# Side-chain changes in a minibinder against Protein yippee-like

The target is Protein yippee-like, from Bilateria.

Target sequence: GAAILTFFMVFQALGSLCSPWSPPRVGPLPPAPTMVRISKPKTFQAYLDDCHRRYSCAHCRAHLANHDDLISKSFQGSQGRAYLFNSVVNVGCGPAEERVLLTGLHAVADIHCESCKTTLGWKYEQAFESSQKYKEGKYIIELNHMIKDNGWD

Starting binder sequence: GPPYWFDIEIEIVFENKEDALKVANIVREILDKIKDDEIVEELVNLVIRLMKERKSFRTTLINLASFVVSRVKSEELVIKIIELLQ

The two are predicted to dock like this:
Amino acid sequence: GAAILTFFMVFQALGSLCSPWSPPRVGPLPPAPTMVRISKPKTFQAYLDDCHRRYSCAHCRAHLANHDDLISKSFQGSQGRAYLFNSVVNVGCGPAEERVLLTGLHAVADIHCESCKTTLGWKYEQAFESSQKYKEGKYIIELNHMIKDNGWD
Amino acid sequence: GPPYWFDIEIEIVFENKEDALKVANIVREILDKIKDDEIVEELVNLVIRLMKERKSFRTTLINLASFVVSRVKSEELVIKIIELLQ
């Protein structure tokens, strides 16, 4: 109750926590809750503030990718050069479509900035050639839709 | 490691996917015969131009055959391209 809160006001940045005696249990009472598992608070969008060299949306400045996740600079998008990333943040996907690429048939989904909805590039959902399976789950962002806004010297 | 051109993605577009797959396959066969990165770059740029200009399947194959004659000099590949034109 209040004593618990007083005792733990220090932890106000909580990834919050747990009740004592009604709790989770697999006790005489339900697993108990206390069972209560602490879940991480859902307080922020993904941020790349601690990364050295970040890419952000050219329109709204939402963070998109860490340079350390860059796999390749050699791609061509519909609007020019594009970069392949191992992972991205703040990005939403549309439906997958099949396209024939020089490297073979792929299923790809267009991607957009989740914050401002600007189209960014595509995600490889499936590669039908075994040699290309390493691209599955990876993201292409067109260079025209990115800016370099942190840690660039 | 994987070949240099694995990092270069070009969408191959014609009215039907079968023709696009035929062109993608023959370009990869040509790339496999090339050891000089400068010549690889020339072929990649040719394919990009042909796709941006929306050249037909037939015109694309003729340009690829011409490239093979002049830059790769492989009779086997020229024959394969001619067979695709049939």
């Amino acid at each position: 109750g209040a004593a618990i809160l007083t005792f733990f006001m220090v932890f106000q940045a909580l990834g919050s926590l747990c009740s004592p005696w009604s709790p989770p249990r697999v006790g005489p009472l339900p697993p108990a809750p206390t069972m209560v598992r602490i879940s991480k608070p859902k307080t922020f969008q993904a941020y790349l503030d601690d990364c050295h060299r970040r890419y952000s949306c050219a329109h709204c400045r939402a963070h998109l990718a860490n340079h350390d996740d860059l796999i390749s600079k050699s791609f061509q998008g519909s609007q020019g050069r594009a970069y392949l990333f191992n992972s991205v943040v703040n990005v939403g996907c549309g439906p997958a479509e099949e396209r024939v690429l020089l490297t073979g048939l792929h299923a790809v989904a267009d991607i957009h900035c989740e914050s401002c909805k600007t189209t960014l590039g595509w995600k490889y959902e499936q590669a039908f050639e075994s040699s290309q399976k390493y691209k599955e789950g990876k993201y292409i962002i067109e260079l025209n839709h990115m800016i370099k806004d942190n840690g660039w010297d | 490691g994987p070949p240099y051109w694995f990092d270069i993605e070009i969408e191959i577009v014609f009215e039907n996917k079968e023709d696009a797959l035929k062109v993608a396959n023959i370009v990869r066969e040509i790339l496999d015969k090339i050891k000089d990165d400068e010549i690889v770059e020339e072929l990649v740029n040719l394919v990009i131009r042909l796709m941006k200009e929306r050249k037909s399947f037939r015109t694309t194959l003729i340009n690829l055959a011409s490239f093979v004659v002049s830059r790769v000099k492989s009779e086997e590949l020229v024959i394969k391209i001619i067979e695709l034109l049939q």

All structures and effects described here come from computation, and none has been measured in an experiment.

## Round 1: What does I48K do?

I48K is predicted to improve binding and enters the working design. In the binder's second helix, I48 rests against target Q76. Lysine instead forms hydrogen bonds with Q76 and the backbone of target G77, suggesting that this polar strand suits a long hydrogen-bond donor.

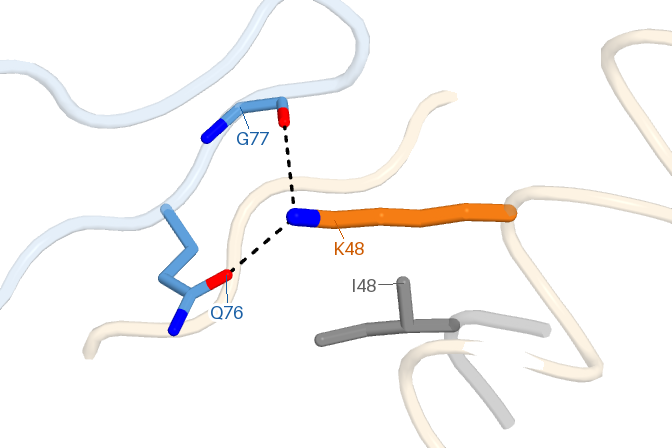
I48K beside target Q76 and G77, with the old side chain gray, the new one orange and target residues blue. Each close-up shows one of several predicted models, with close polar atoms joined by dashes; the discussion ignores those that don't recur across predictions.

## Round 2: How does I8Y/I10L fare?

The pair is predicted to impair binding and is dropped. Both isoleucines lie in the binder's N-terminal loop and pack against target L102. Y8 contacts target Q76 instead, while L10 keeps only the backbone hydrogen bond to L102. Lost hydrophobic contact around L102 may explain the result, though neither change is tested alone.

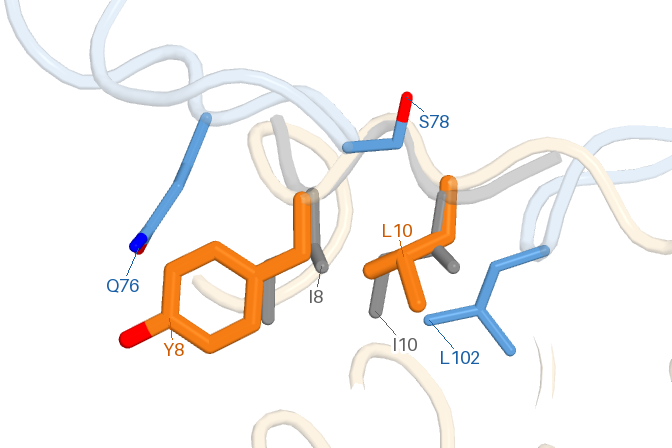
I8Y/I10L with target Q76, S78 and L102.

## Round 3: What follows from F6A/D7L?

Predicted binding improves, and both changes join the working design. In the binder's loop, A6 gives up the phenylalanine's contacts with target S131 and Y134 and only grazes target T103. L7, like D7, lies against target S74 and F75 and makes a backbone hydrogen bond with Q76. Leucine plausibly suits the aromatic F75 better than a charged group does, but either change could be responsible.

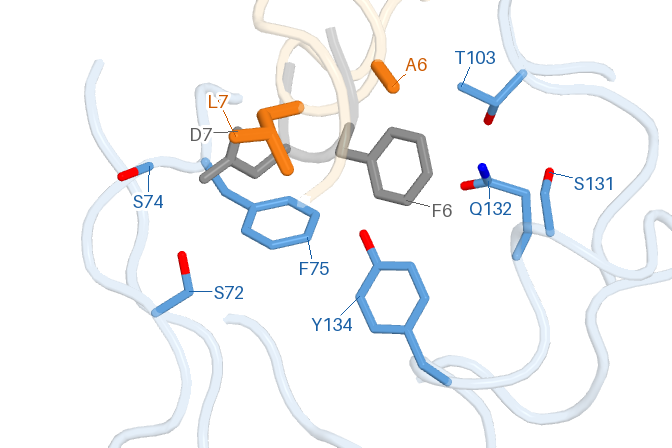
F6A/D7L with target S74, F75, T103, S131 and Y134.

## Round 4: What is the effect of A6E/L31M?

These changes impair modelled binding, so neither stays. E6 brushes several target residues without settling on any. M31, in the binder's first helix, packs more closely on target L102, but binder I10 loses its packing there and binder R28 its packing on target T103. The losses may outweigh the gains.

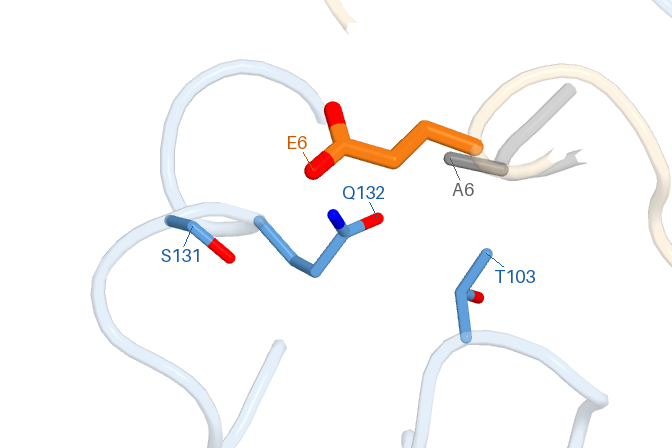
A6E near target T103, S131 and Q132.

## Round 5: What happens with E11Q?

Predicted binding is essentially unchanged, and the working design keeps E11. Either side chain at this loop position lies against target R99 and L101. The negative charge therefore seems to add little, despite the nearby arginine.

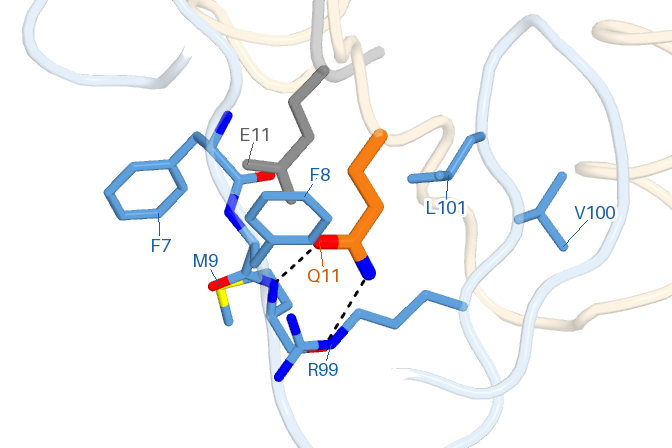
E11Q beside target R99, V100 and L101.

## Round 6: How does A6L/E9V compare?

The pair is predicted to impair binding severely and is discarded. The variant cannot be placed reliably on the target, so its contacts are unknown. In the working design, loop residue E9 packs against target W122 and Y124, hydrogen-bonds to Y124 and forms a salt bridge with target K135. Valine's side chain can make neither polar interaction, a likely cause, although A6L may contribute.

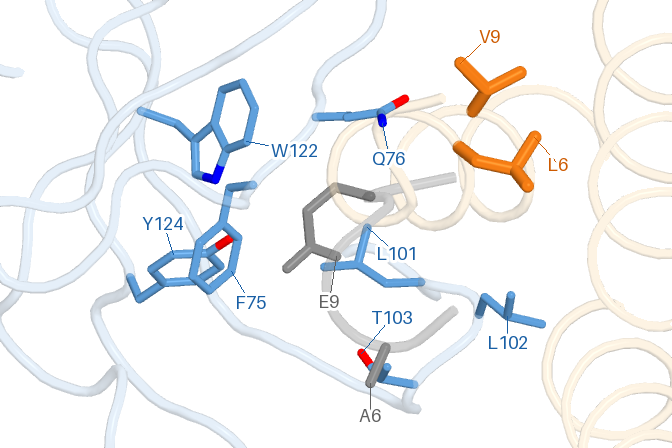
A6L/E9V laid onto the earlier pose, near target F75, T103, W122 and Y124.

## Round 7: What does V27W/R28N do?

Computed binding is greatly impaired, and the working design stands. In the first helix, W27 contacts target L102 as valine does. R28 hydrogen-bonds to the L102 backbone, packs on target T103 and forms a salt bridge with target E129, whereas N28 hardly reaches L102. Losing arginine's length and charge probably matters, though the bulky tryptophan could also play a part.

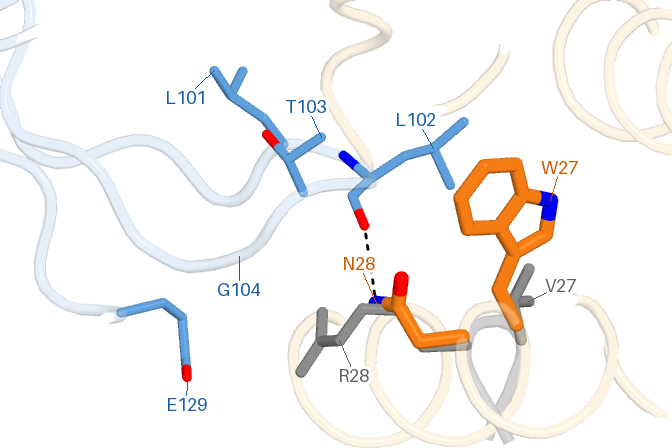
V27W/R28N with target L102, T103 and E129.

## Round 8: What comes of L7W/I10V?

This pair is expected to impair binding sharply and is set aside. W7 retains leucine's contacts with target S74, F75 and Q76. The shorter V10 keeps its backbone hydrogen bond to target L102 but stops packing against it, as does binder W5. These modest shifts do not fully explain so large an effect.

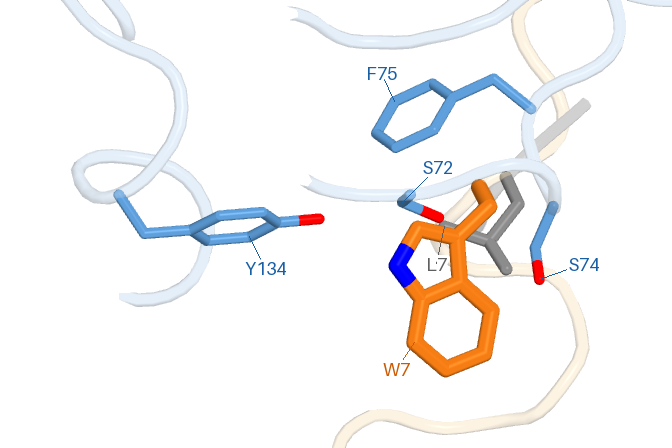
L7W beside target S72, S74, F75 and Y134.

## Round 9: How does A6S/A24D fare?

Predicted binding stays about level, and neither change is kept. S6, like alanine, only skims the target. In the first helix, D24 turns a light touch on target V100 into packing. Meanwhile binder K17 loses its packing on V100, and binder R28 its hydrogen bond to target L102, so the effects may cancel.

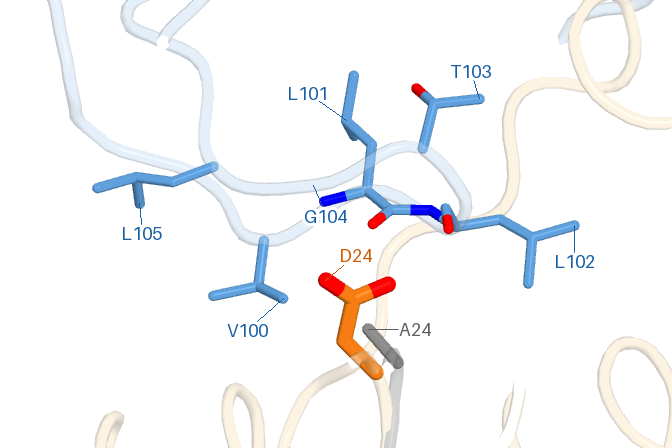
A24D near target V100, L101 and L102.

## Round 10: What is the effect of W5Y/E9D?

Together they are predicted to impair binding, so the working design stays as it is. Loop residue W5 packs against target L102, which Y5 only brushes, and binder I10 also loses its packing there. D9 preserves the bonds to target Y124 and K135, leaves W122, and adds L101 packing and a hydrogen bond to T103. This round alone cannot separate the two changes.

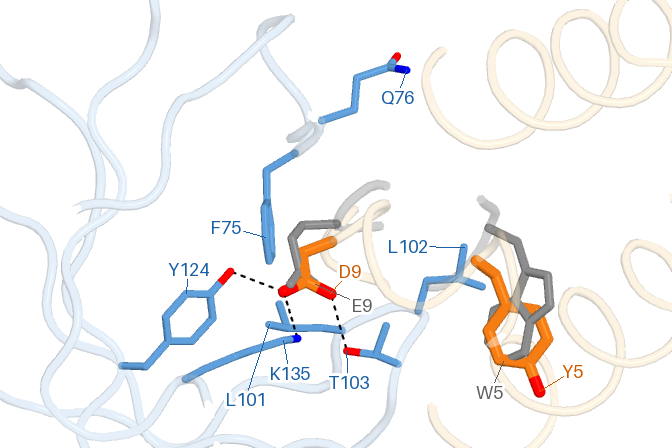
W5Y/E9D with target L102, T103, Y124 and K135.

## Round 11: What happens with A6K?

A6K impairs predicted binding and is not adopted. Lysine packs against target T103, which alanine scarcely reaches, so the contacts do not explain the outcome. An added contact need not be a favorable one.

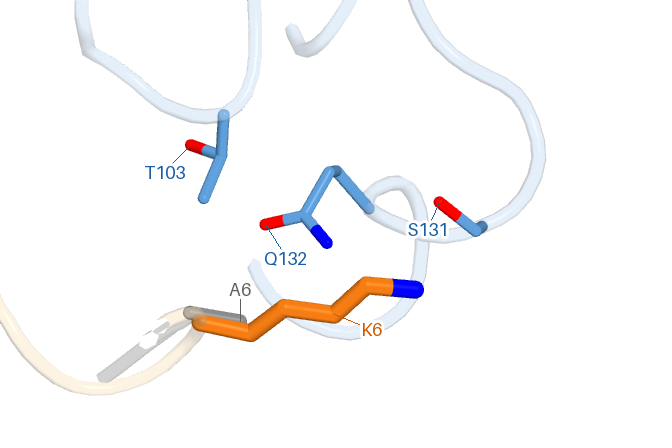
A6K near target T103, S131 and Q132.

## Round 12: What follows from E9D/V40R?

The pair is predicted to improve binding, and both changes enter the working design. D9 again keeps the bonds to target Y124 and K135 while trading W122 for L101 and T103. R40, in the second helix, has no lasting target contact, and neither does V40. Elsewhere, binder K48 gains contact with target Q76.

Since E9D also appears in round 10, its partner change seems to matter. W5Y may be costly, V40R may help indirectly, or both.

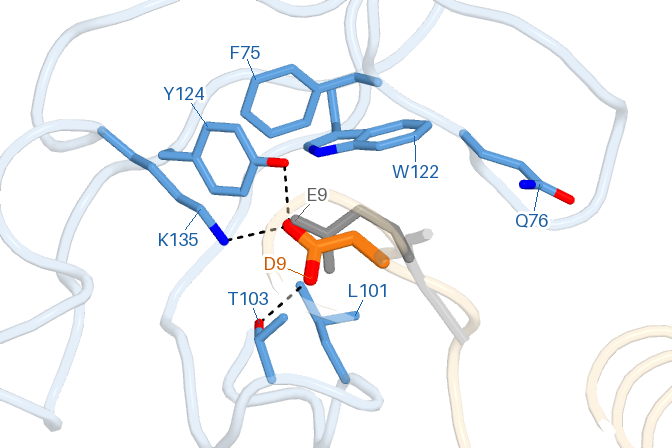
E9D among target L101, T103, W122, Y124 and K135.

## Round 13: How does L7N/K17Y compare?

Modelled binding barely moves, and the pair is left out. N7 keeps its contacts with target F75 and Q76 and exchanges packing on S74 for a hydrogen bond to target Y134, which may compensate. In the first helix, Y17 retains lysine's contact with target V100 but loses E98.

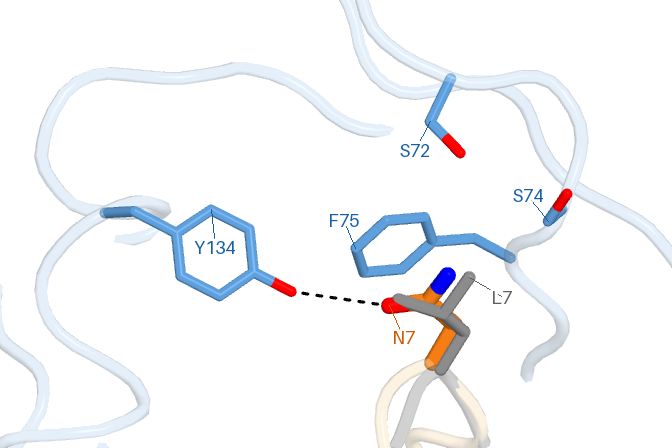
L7N beside target S74, F75 and Y134.

## Round 14: What does K48D do?

K48D is predicted to impair binding, so lysine stays. K48 hydrogen-bonds to target Q76 and lies against Q76 and S78, while aspartate only grazes S78. It is probably too short, and it cannot donate the same bond. A new hydrogen bond from binder K52 to the S78 backbone does not appear to make up the loss.

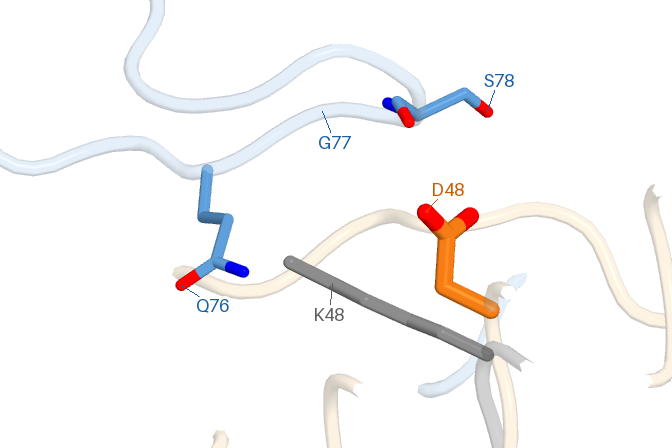
K48D with target Q76, G77 and S78.

## Round 15: What comes of K17Y alone?

Predicted binding is about the same, and the working design retains K17. As in round 13, tyrosine keeps the contact with target V100 and gives up target E98, suggesting that the E98 contact is dispensable.

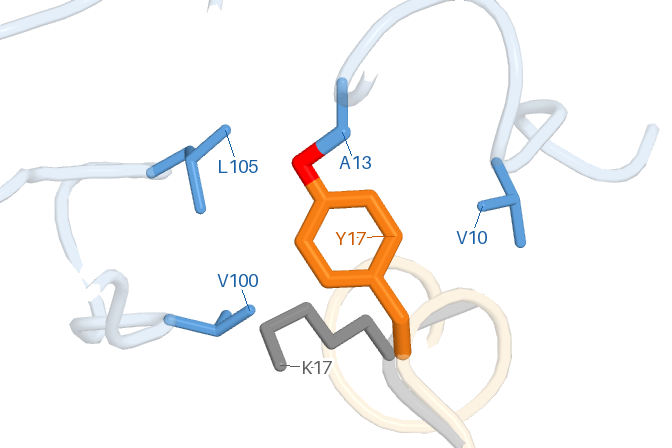
K17Y near target V100 and L105, with the old binder laid onto the new pose.

## Round 16: How does A6P/K48I fare?

The changes are expected to impair binding and are dropped. P6 makes the same faint contacts as alanine. I48 loses the hydrogen bond to target Q76 and only skims Q76, G77 and S78. Read alongside rounds 1 and 14, this points to losing lysine as the likelier cause.

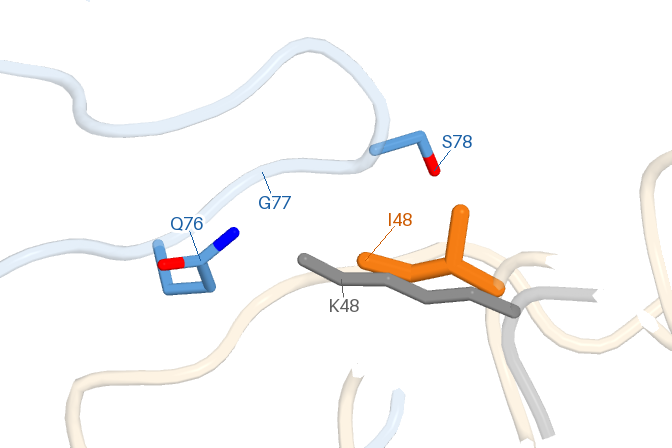
K48I beside target Q76, G77 and S78.

## The final design

The best design is the working design from round 12. It carries F6A/D7L/E9D/V40R/I48K and is predicted to bind far better than the start, with a confidently modelled interface.

Final sequence: GPPYWALIDIEIVFENKEDALKVANIVREILDKIKDDEIREELVNLVKRLMKERKSFRTTLINLASFVVSRVKSEELVIKIIELLQ

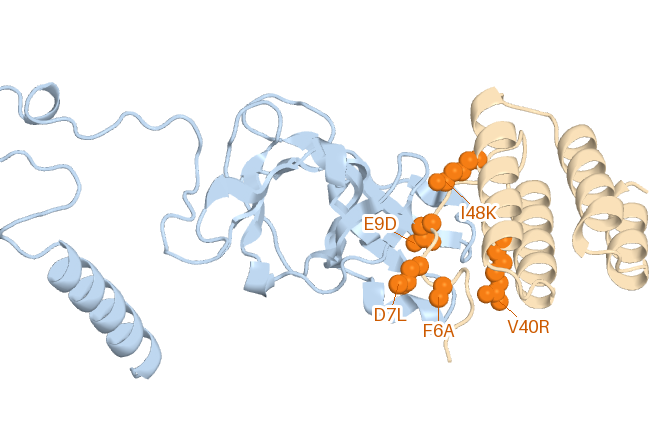
The final complex, with the target pale blue, the binder pale orange and side chains that differ from the start as orange spheres.

## What this target wants from a binder

The predictions favor a binder loop whose backbone pairs with the target's: positions 7 and 9 with target Q76, 10 with L102 and 12 with V100. Hydrophobic side chains accompany this pairing, with binder I8, A24 and V27 on target L102, and binder A20 and L21 on target V100.

The clearest predicted preference is for lysine at binder position 48, donating a hydrogen bond to target Q76. Paired changes also suggest an acidic residue at 9 for target Y124 and K135, arginine at 28, a small residue at 6, and leucine or asparagine at 7. Positions 11 and 17 tolerate the alternatives tried, and any role for R40 is unexplained.

The predictions disfavor isoleucine or aspartate at binder position 48, lysine at 6, and the pairs that replace binder W5, I8 or I10. Above all, they argue against A6L/E9V, V27W/R28N and L7W/I10V, each of which enlarges one side chain while shortening another that contacts the target.